# Single replacements in a nanobody against virulence-associated protein a

The target is virulence-associated protein a from Hyphomicrobiales, possibly one domain of it: MKNYIAIHPGEILREEYLKEYALSAYALAKALNVPRTRIERIVAENSRITPDTALRLASFFDTTAEFWLNMQAAYDVSVLQAEKADEFSKISKFECRV

The starting binder is a nanobody of 121 residues: QVQLVESGGGLVQAGGSLRLSCTASGYTRSINVFAWYRQAPGKERELVAAIRLSGRTNYADSVKGRFTISRDNTKNTVSLQMDSLKPEDTAVYYCNAIQWDVVLGRYVDFWGQGTQVTVSS

Modelled complex:
């Protein structure tokens, strides 16, 4: 069994922000001036947080955009490592000669 | 810094039950995932069960239907109820916690010291 647990940033948005502040996905989407389905998909973990969404979240929740983007990058890397580990392991290390 | 303390291990006869408990301390907030791993002598450490902050769970196939993971977010405690125990469940069981580190910009792991579970026939 794979010993890896991928954590989608939508879980963080839902559990640590929406739930904490008693905000619905609908209310957040309205506040961010984005379609409701964009936020619904993110909190359902079916869509990634794009730079546009990260900037809007940063403005509204007083975070950095990088907070959201780094979590998204960690998730993306984790998923790809699980899917393509053998492919990546075949890449030889660069040898730097002076 | 997160510290994990396990309890509840011991010796039990096959078909019996044990409940493991793990309490997190020194955390700033959100433990994103709690998990239980186990390691039998000469074997690799393997995932037994995990539970997310949302309450979503994952189980190894070998324990599904017999083990139940749960968490209490107000006490930052994770538990593993182990029913219908078999001799092959004998191992050291480790509590694991995963948390986002804002300074490092990545997830980090914390591990308990391990608790022995021995199932006799």
């Amino acid at each position: 069994m794979k010993n890896y647990i991928a954590i989608h940033p939508g879980e963080i948005l839902r559990e640590e922000y929406l739930k904490e502040y008693a905000l619905s996905a609908y209310a957040l989407a309205k506040a961010l001036n984005v379609p409701r389905t964009r936020i619904e998909r993110i909190v359902a973990e079916n869509s990634r947080i794009t730079p546009d969404t990260a900037l809007r979240l940063a403005s509204f929740f007083d975070t950095t955009a990088e907070f959201w983007l780094n979590m998204q990058a960690a998730y993306d890397v984790s998923v790809l490592q699980a899917e393509k580990a053998d492919e990546f392991s075949k890449i030889s290390k660069f040898e730097c000669r002076v | 810094q997160v510290q994990l303390v396990e309890s509840g291990g011991g010796l039990v006869q096959a078909g019996g039950s044990l409940r493991l408990s793990c309490t997190a301390s020194g955390y700033t907030r959100s433990i994103n995932v709690f998990a239980w791993y186990r390691q039998a002598p000469g074997k690799e450490r393997e995932l037994v069960a995990a539970i997310r902050l949302s309450g979503r769970t994952n189980y190894a196939d070998s324990v599904k239907g017999r083990f139940t993971i749960s968490r209490d977010n107000t006490k930052n405690t994770v538990s593993l109820q182990m029913d219908s125990l078999k001799p092959e469940d004998t191992a050291v069981y480790y509590c694991n916690a995963i948390q986002w580190d804002v300074v490092l910009g990545r997830y980090v792991d914390f591990w308990g010291q391990g608790t022995q579970v021995t199932v006799s026939s």

The site on the target combines helical residues (Glu11, Ile12, Arg14, Glu15, Glu16, Glu66, Phe67, Asn70, Met71 and Ala74) with loop residues (Asn3 through Ile7, and Glu45). Numbering runs sequentially along each chain, with no antibody scheme.

All structures and changes in binding here are computed, and none is confirmed by measurement. Each candidate makes one replacement in the template, meaning the best design so far, and is compared with it.

## Asparagine 32 to methionine

Would changing asparagine 32 to methionine compromise the binder's hold on the target? Unlikely; the predicted hold stays about the same. In CDR1, Asn32 hydrogen-bonds to the target's Glu16. Methionine gives that up and lies against the target's Ile7, Glu11 and Ile12, while the binder's Ser30 backbone bonds to Glu16. The exchange seems even, and the template stays.

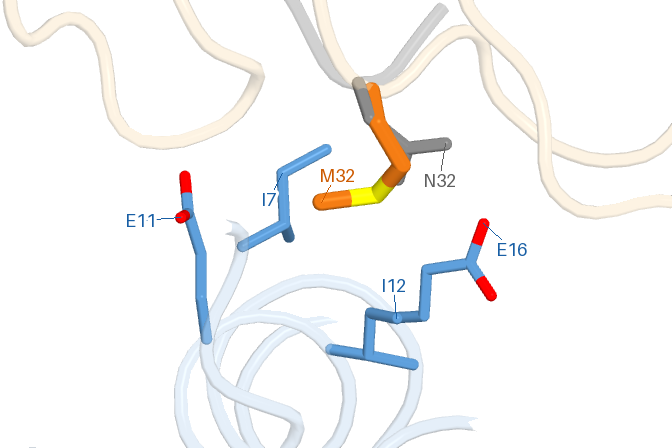
Asparagine 32 (gray) to methionine (orange), with the target's Ile7, Glu11, Ile12 and Glu16 in blue. Each close-up shows one of several predicted models, with close polar atoms joined by dashes; the text goes by what most predictions agree on, which may be fewer bonds.

## Asparagine 32 to phenylalanine

Does asparagine 32 to phenylalanine increase binding, decrease it or leave it unchanged? Predicted binding is essentially unchanged. The ring rests on the target's Ile12 and Glu16 but cannot make asparagine's hydrogen bond. Added nonpolar contact probably just offsets that loss, and Asn32 remains.

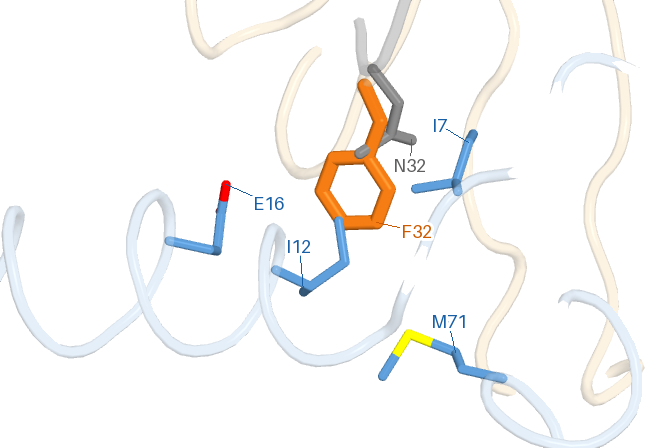
Asparagine 32 to phenylalanine, beside the target's Ile7, Ile12, Glu16 and Met71.

## Asparagine 32 to glycine

Would the asparagine 32 to glycine variant bind less well than the template? Yes, it is predicted to bind less well. Glycine loses the bond to the target's Glu16 and only grazes Ile7. The binder's Arg29 and Ser30 form new bonds to Glu16, but apparently cannot make up for an absent side chain. The candidate is dropped.

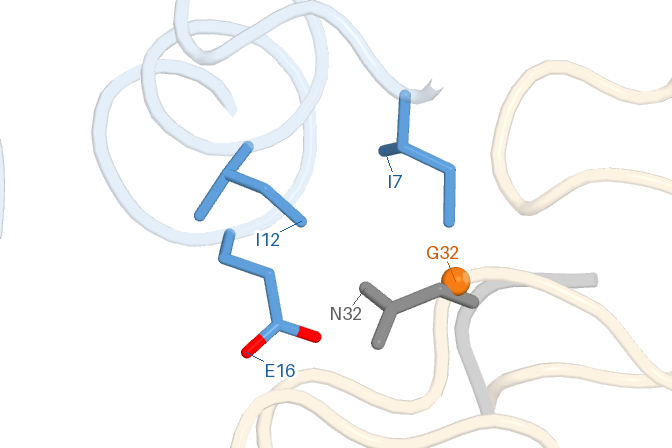
Asparagine 32 to glycine, near the target's Ile7, Ile12 and Glu16.

## Arginine 52 to leucine

Is arginine 52 to leucine likely to loosen the binder's hold? Yes, the computed hold weakens, so arginine stays. In CDR2, Arg52 forms a salt bridge with the target's Glu11 and a hydrogen bond to the Ala6 backbone. Leucine can do neither, which may be the cost, although this candidate's placement is too uncertain to describe new contacts.

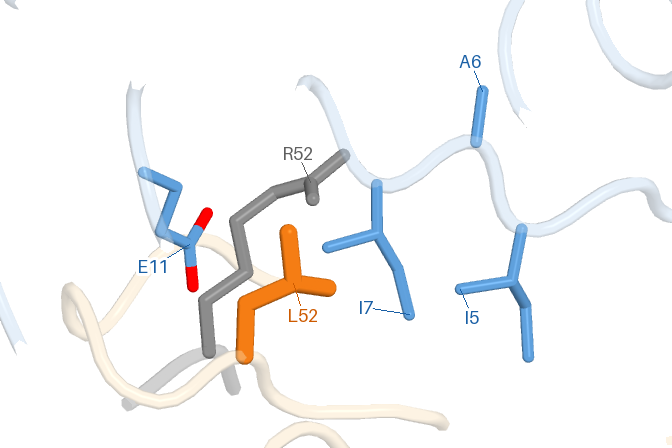
Arginine 52 to leucine, with the target's Ile5, Ala6, Ile7 and Glu11.

## Valine 33 to tryptophan

What does valine 33 to tryptophan do to binding? Predicted binding decreases, and valine is retained. Val33, in CDR1, sits against the target's Ile5 and Ile7. No reliable arrangement emerges with tryptophan, so it is only an inference that the large ring crowds this nonpolar patch.

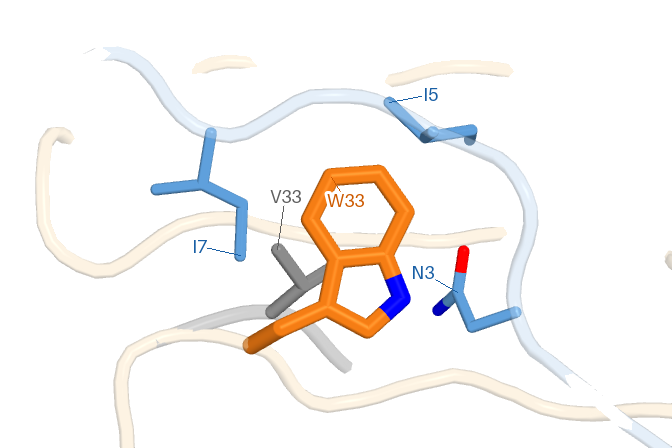
Valine 33 to tryptophan, next to the target's Asn3, Ile5 and Ile7.

## Leucine 53 to asparagine

With leucine 53 changed to asparagine, would the binder do less well than the template? Yes, its predicted binding is far weaker, and it is set aside. Leu53, in CDR2, lies along the target's Glu15 and Glu16. Glutamate has a hydrocarbon stem that leucine may cover better than polar asparagine can, but the modelled complex is too doubtful to confirm this.

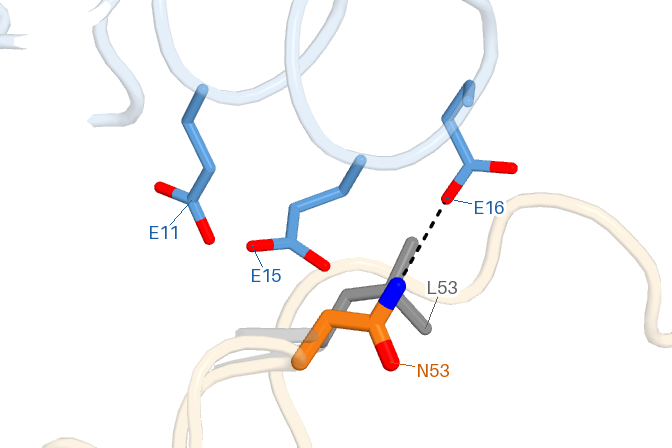
Leucine 53 to asparagine, alongside the target's Glu11, Glu15 and Glu16.

## Glycine 105 to asparagine

Would glycine 105 to asparagine compromise the hold? Unlikely; the hold is predicted to tighten. Gly105, in CDR3, scarcely meets the target's Asn70. Asparagine settles against that residue, with a hydrogen bond from its own backbone, and the binder's Tyr37 gains contact with the target's Met1. Better engagement of Asn70 plausibly helps, and this candidate becomes the template.

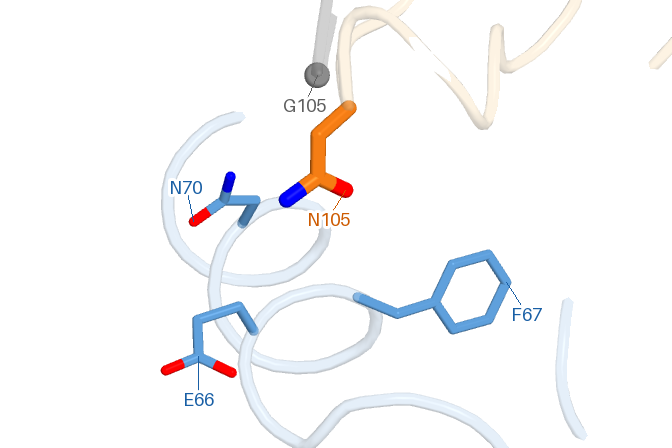
Glycine 105 to asparagine, facing the target's Glu66, Phe67 and Asn70.

## Tyrosine 107 to valine

Does tyrosine 107 to valine raise binding, lower it or leave it alone? Computed binding is about the same. Tyr107, in CDR3, covers the target's Ile7 and Ala74, whereas valine makes no lasting contact. The binder's Asn32 and Trp100 pick up those two residues, perhaps compensating. The template keeps tyrosine.

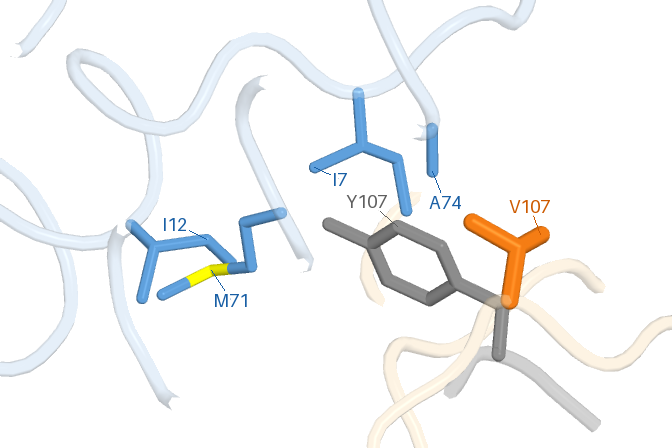
Tyrosine 107 to valine, with the target's Ile7, Ile12, Met71 and Ala74.

## Asparagine 105 to glutamine

Would the asparagine 105 to glutamine variant bind less well than the template? No, it is expected to bind about as well. Glutamine still touches the target's Asn70, and its side chain supplies a hydrogen bond in place of the backbone one. The longer amide seems to do an equivalent job, and Asn105 stays.

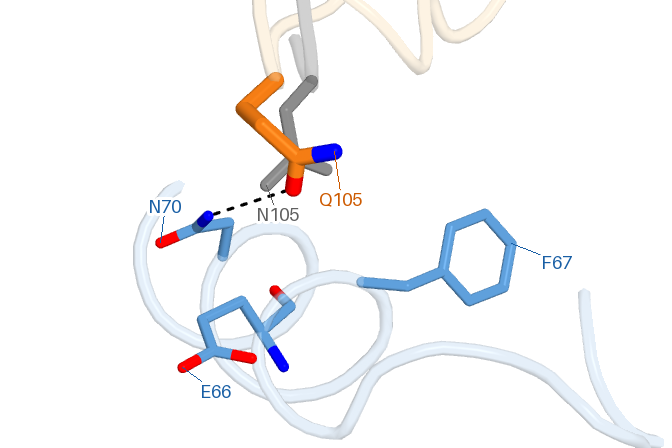
Asparagine 105 to glutamine, beside the target's Glu66, Phe67 and Asn70.

## Arginine 56 to lysine

Would arginine 56 to lysine weaken the hold? Probably not; the modelled hold is much the same. Either side chain at this CDR2 position forms a salt bridge with the target's Glu45. Lysine also avoids arginine's close approach to the target's positively charged Arg14, but that brings no evident benefit. Arginine remains.

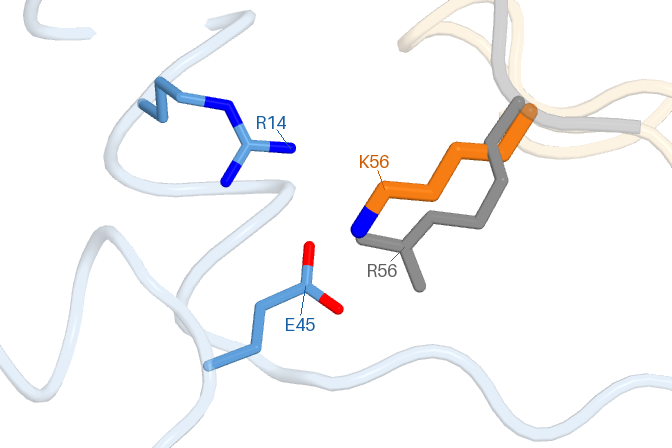
Arginine 56 to lysine, with the target's Arg14 and Glu45.

## Asparagine 32 to tyrosine

Does asparagine 32 to tyrosine increase binding, decrease it or leave it unchanged? Predicted binding increases. Tyrosine keeps a hydrogen bond to the target's Glu16 while pressing against Ile12, Glu16 and Met71. The binder's Ser54 also gains a backbone bond to the target's Glu11. Asparagine offers the Glu16 bond and phenylalanine the ring, so having both is the likely advantage. This is the new template, carrying Tyr32 and Asn105.

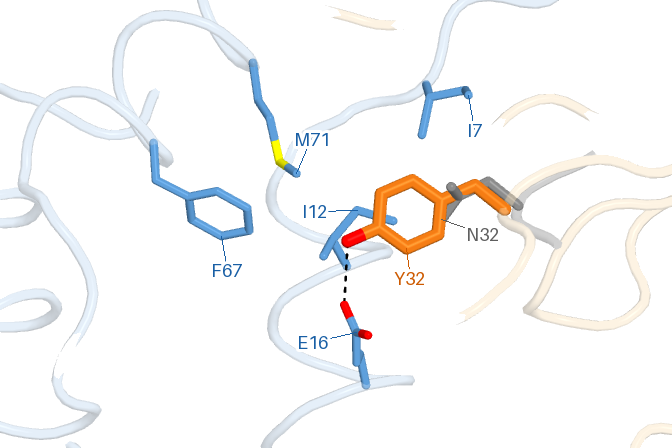
Asparagine 32 to tyrosine, among the target's Ile7, Ile12, Glu16, Phe67 and Met71.

## Tyrosine 107 to glutamate

Would the tyrosine 107 to glutamate variant bind less well than the template? Yes, far less well in the prediction. Glutamate abandons the target's Ile7 and Ala74 and just brushes Asn3. Since valine's earlier loss of these contacts is tolerated, a negative charge near a nonpolar patch on an acidic site may add a further penalty. Tyrosine stays.

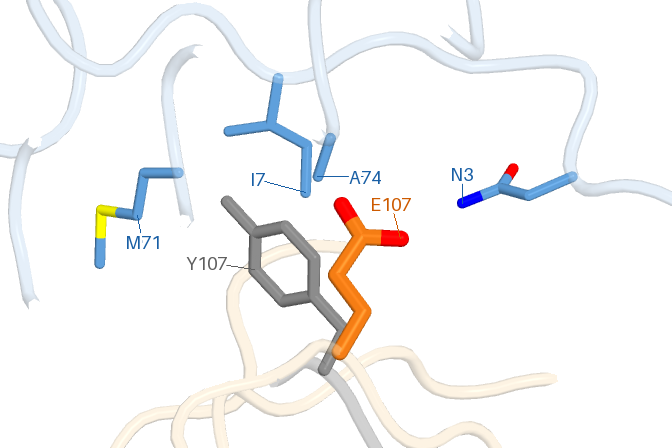
Tyrosine 107 to glutamate, near the target's Asn3, Ile7, Met71 and Ala74.

## Tyrosine 32 to leucine

Is tyrosine 32 to leucine likely to compromise the hold? Yes, the predicted hold is much weaker. Leucine touches the target's Ile7 and Ile12 but loses Met71 and all contact with Glu16, including the hydrogen bond. Nonpolar contact alone seems a poor substitute for tyrosine's reach and hydroxyl group, and the template stands.

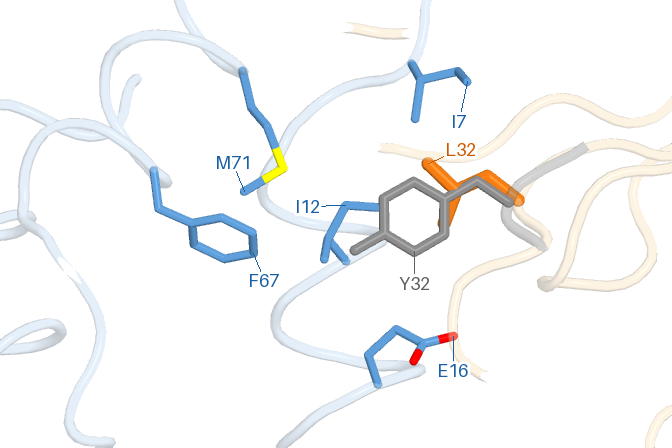
Tyrosine 32 to leucine, with the target's Ile7, Ile12, Glu16, Phe67 and Met71.

## Asparagine 105 to tyrosine

How does asparagine 105 to tyrosine affect binding? Computed binding decreases. The ring spreads over the target's Glu66, Phe67 and Asn70, but the hydrogen bond to Asn70 disappears. Both asparagine and glutamine provide such a bond, suggesting that it matters more here than a broad contact. Asn105 is kept.

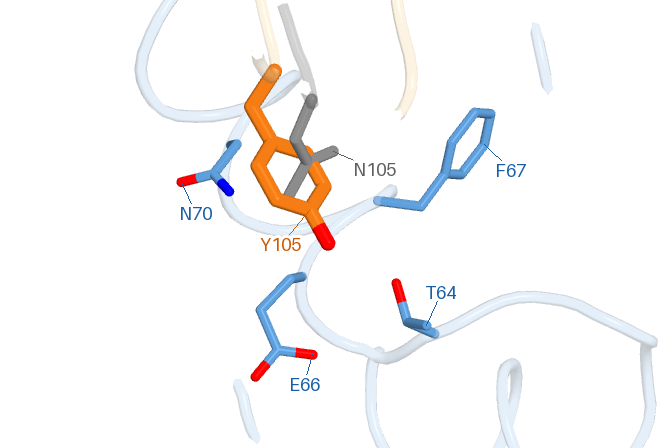
Asparagine 105 to tyrosine, against the target's Thr64, Glu66, Phe67 and Asn70.

## Serine 30 to valine

Would the serine 30 to valine variant bind less well than the template? No, about as well by prediction. Ser30, in CDR1, hydrogen-bonds to the target's Glu16, and valine simply leans on that residue. The serine bond may be dispensable because the binder's Tyr32 also bonds to Glu16. The template is unchanged.

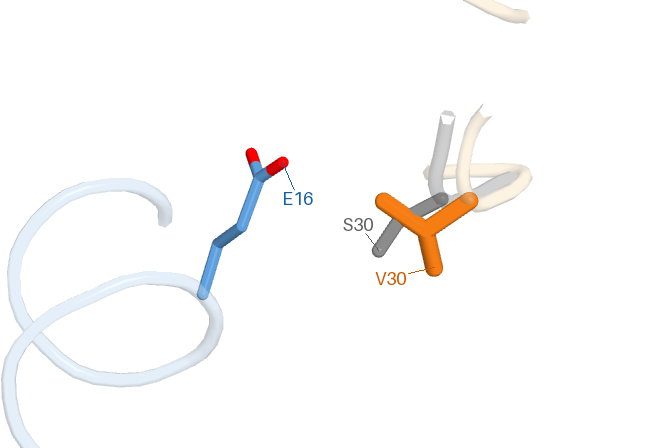
Serine 30 to valine, next to the target's Glu16.

## Tyrosine 32 to isoleucine

Would tyrosine 32 to isoleucine loosen the hold? Yes, the hold is expected to weaken. Isoleucine contacts the target's Ile7, Ile12 and Glu16, but neither bonds to Glu16 nor reaches Met71. The binder's Ser54 also loses its backbone bond to the target's Glu11. Retaining some Glu16 contact may explain why the drop is smaller than with leucine. Tyr32 remains.

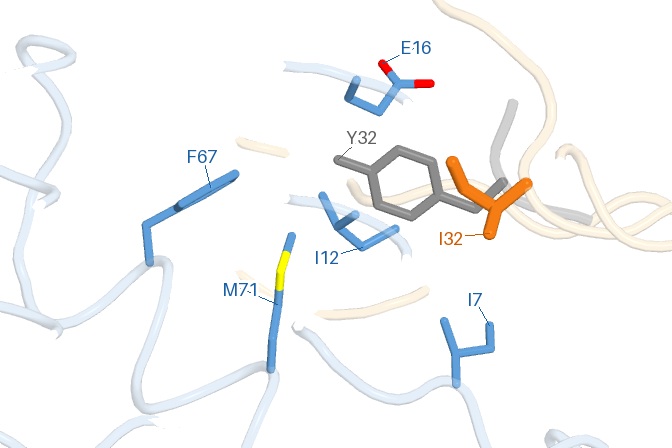
Tyrosine 32 to isoleucine, among the target's Ile7, Ile12, Glu16, Phe67 and Met71.

## Tyrosine 107 to valine, alongside tyrosine 32

What does tyrosine 107 to valine do to binding now that the template carries Tyr32? Predicted binding decreases, so Tyr107 stays. Valine gives up the target's Ile7 and Ala74 and only skims Met71. The binder's Tyr32 now contacts Ile7 and loses its bond to the target's Glu16. This suggests that Tyr107 helps keep Tyr32 in place, so a replacement that is neutral in one template can be costly in another.

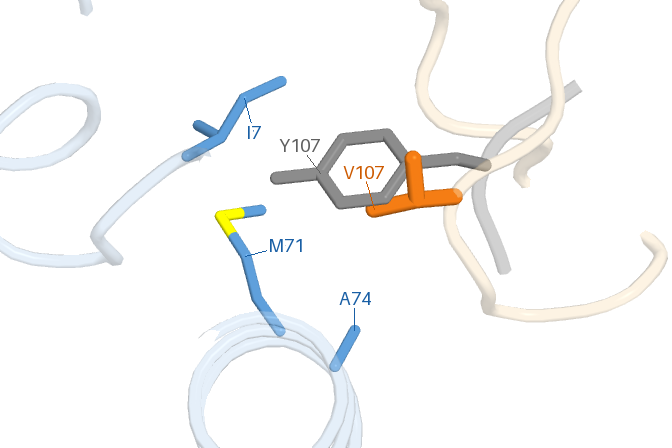
Tyrosine 107 to valine, with the target's Ile7, Met71 and Ala74.

## Arginine 52 to histidine

Would the arginine 52 to histidine variant bind less well than the template? No, it is predicted to bind better. Histidine gives up arginine's salt bridge and its bond to the target's Ala6 backbone, but touches and hydrogen-bonds to Glu11, a bond leucine cannot offer. The binder's Leu47 and Ile98 gain contact with the target's Ile5, and its Arg56 no longer crowds the target's Arg14. A compact polar ring may let the surfaces fit more closely. This candidate becomes the template.

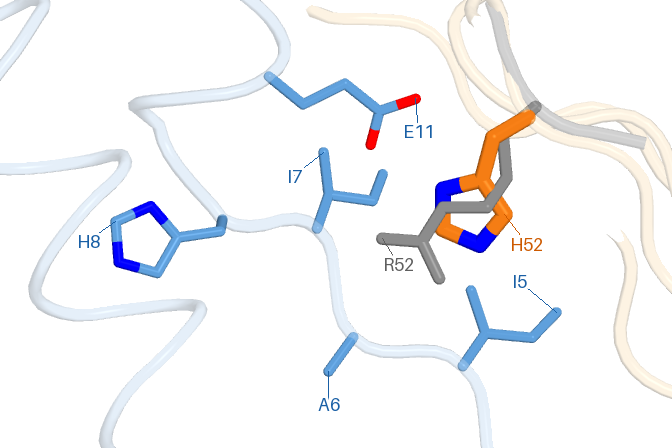
Arginine 52 to histidine, beside the target's Ile5, Ala6, Ile7, His8 and Glu11.

## The resulting design

The best design overall carries asparagine 32 to tyrosine, arginine 52 to histidine and glycine 105 to asparagine. It is predicted to bind far better than the starting nanobody, with a confidently modelled interface.

Its sequence is: QVQLVESGGGLVQAGGSLRLSCTASGYTRSIYVFAWYRQAPGKERELVAAIHLSGRTNYADSVKGRFTISRDNTKNTVSLQMDSLKPEDTAVYYCNAIQWDVVLNRYVDFWGQGTQVTVSS

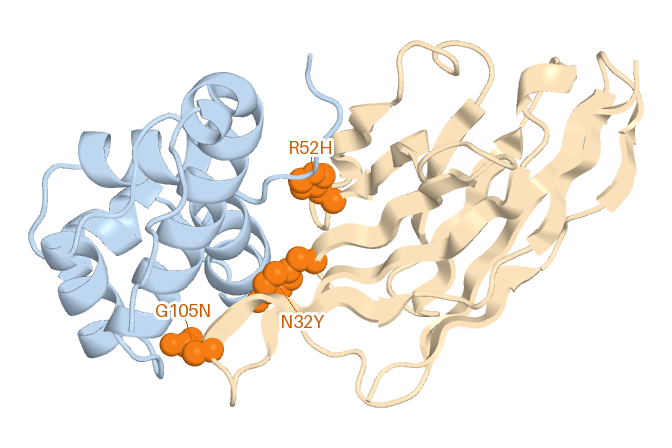
The whole final complex, with the target in pale blue, the binder in pale orange and the side chains that differ from the start as orange spheres.

## What does this target want from a binder?

Along the target's acidic helix, the predictions favor a mix of close packing and hydrogen bonding. Binder position 32 does best with tyrosine, which bonds to the target's Glu16 while covering Ile12 and Met71. Position 52 favors histidine, a compact partner for the target's Glu11, which the binder's Ser54 and Arg56 also engage. Position 53 favors leucine against the target's Glu15, and either arginine or lysine at 56 can pair with the target's Glu45.

On the nonpolar surface, the predictions favor a small valine at binder position 33 against the target's Ile5 and Ile7, and tyrosine at 107 over Ile7 and Ala74. The binder's Trp100 covers the target's Phe67, Asn70 and Met71, though no replacement tests it. Position 105 suits asparagine or glutamine, with a hydrogen bond to the target's Asn70.

The computed outcomes argue against glycine, leucine or isoleucine at binder position 32, tryptophan at 33, leucine at 52, tyrosine at 105, and valine at 107 once Tyr32 is present. The largest predicted losses come from asparagine at 53, glutamate at 107 and leucine in place of Tyr32.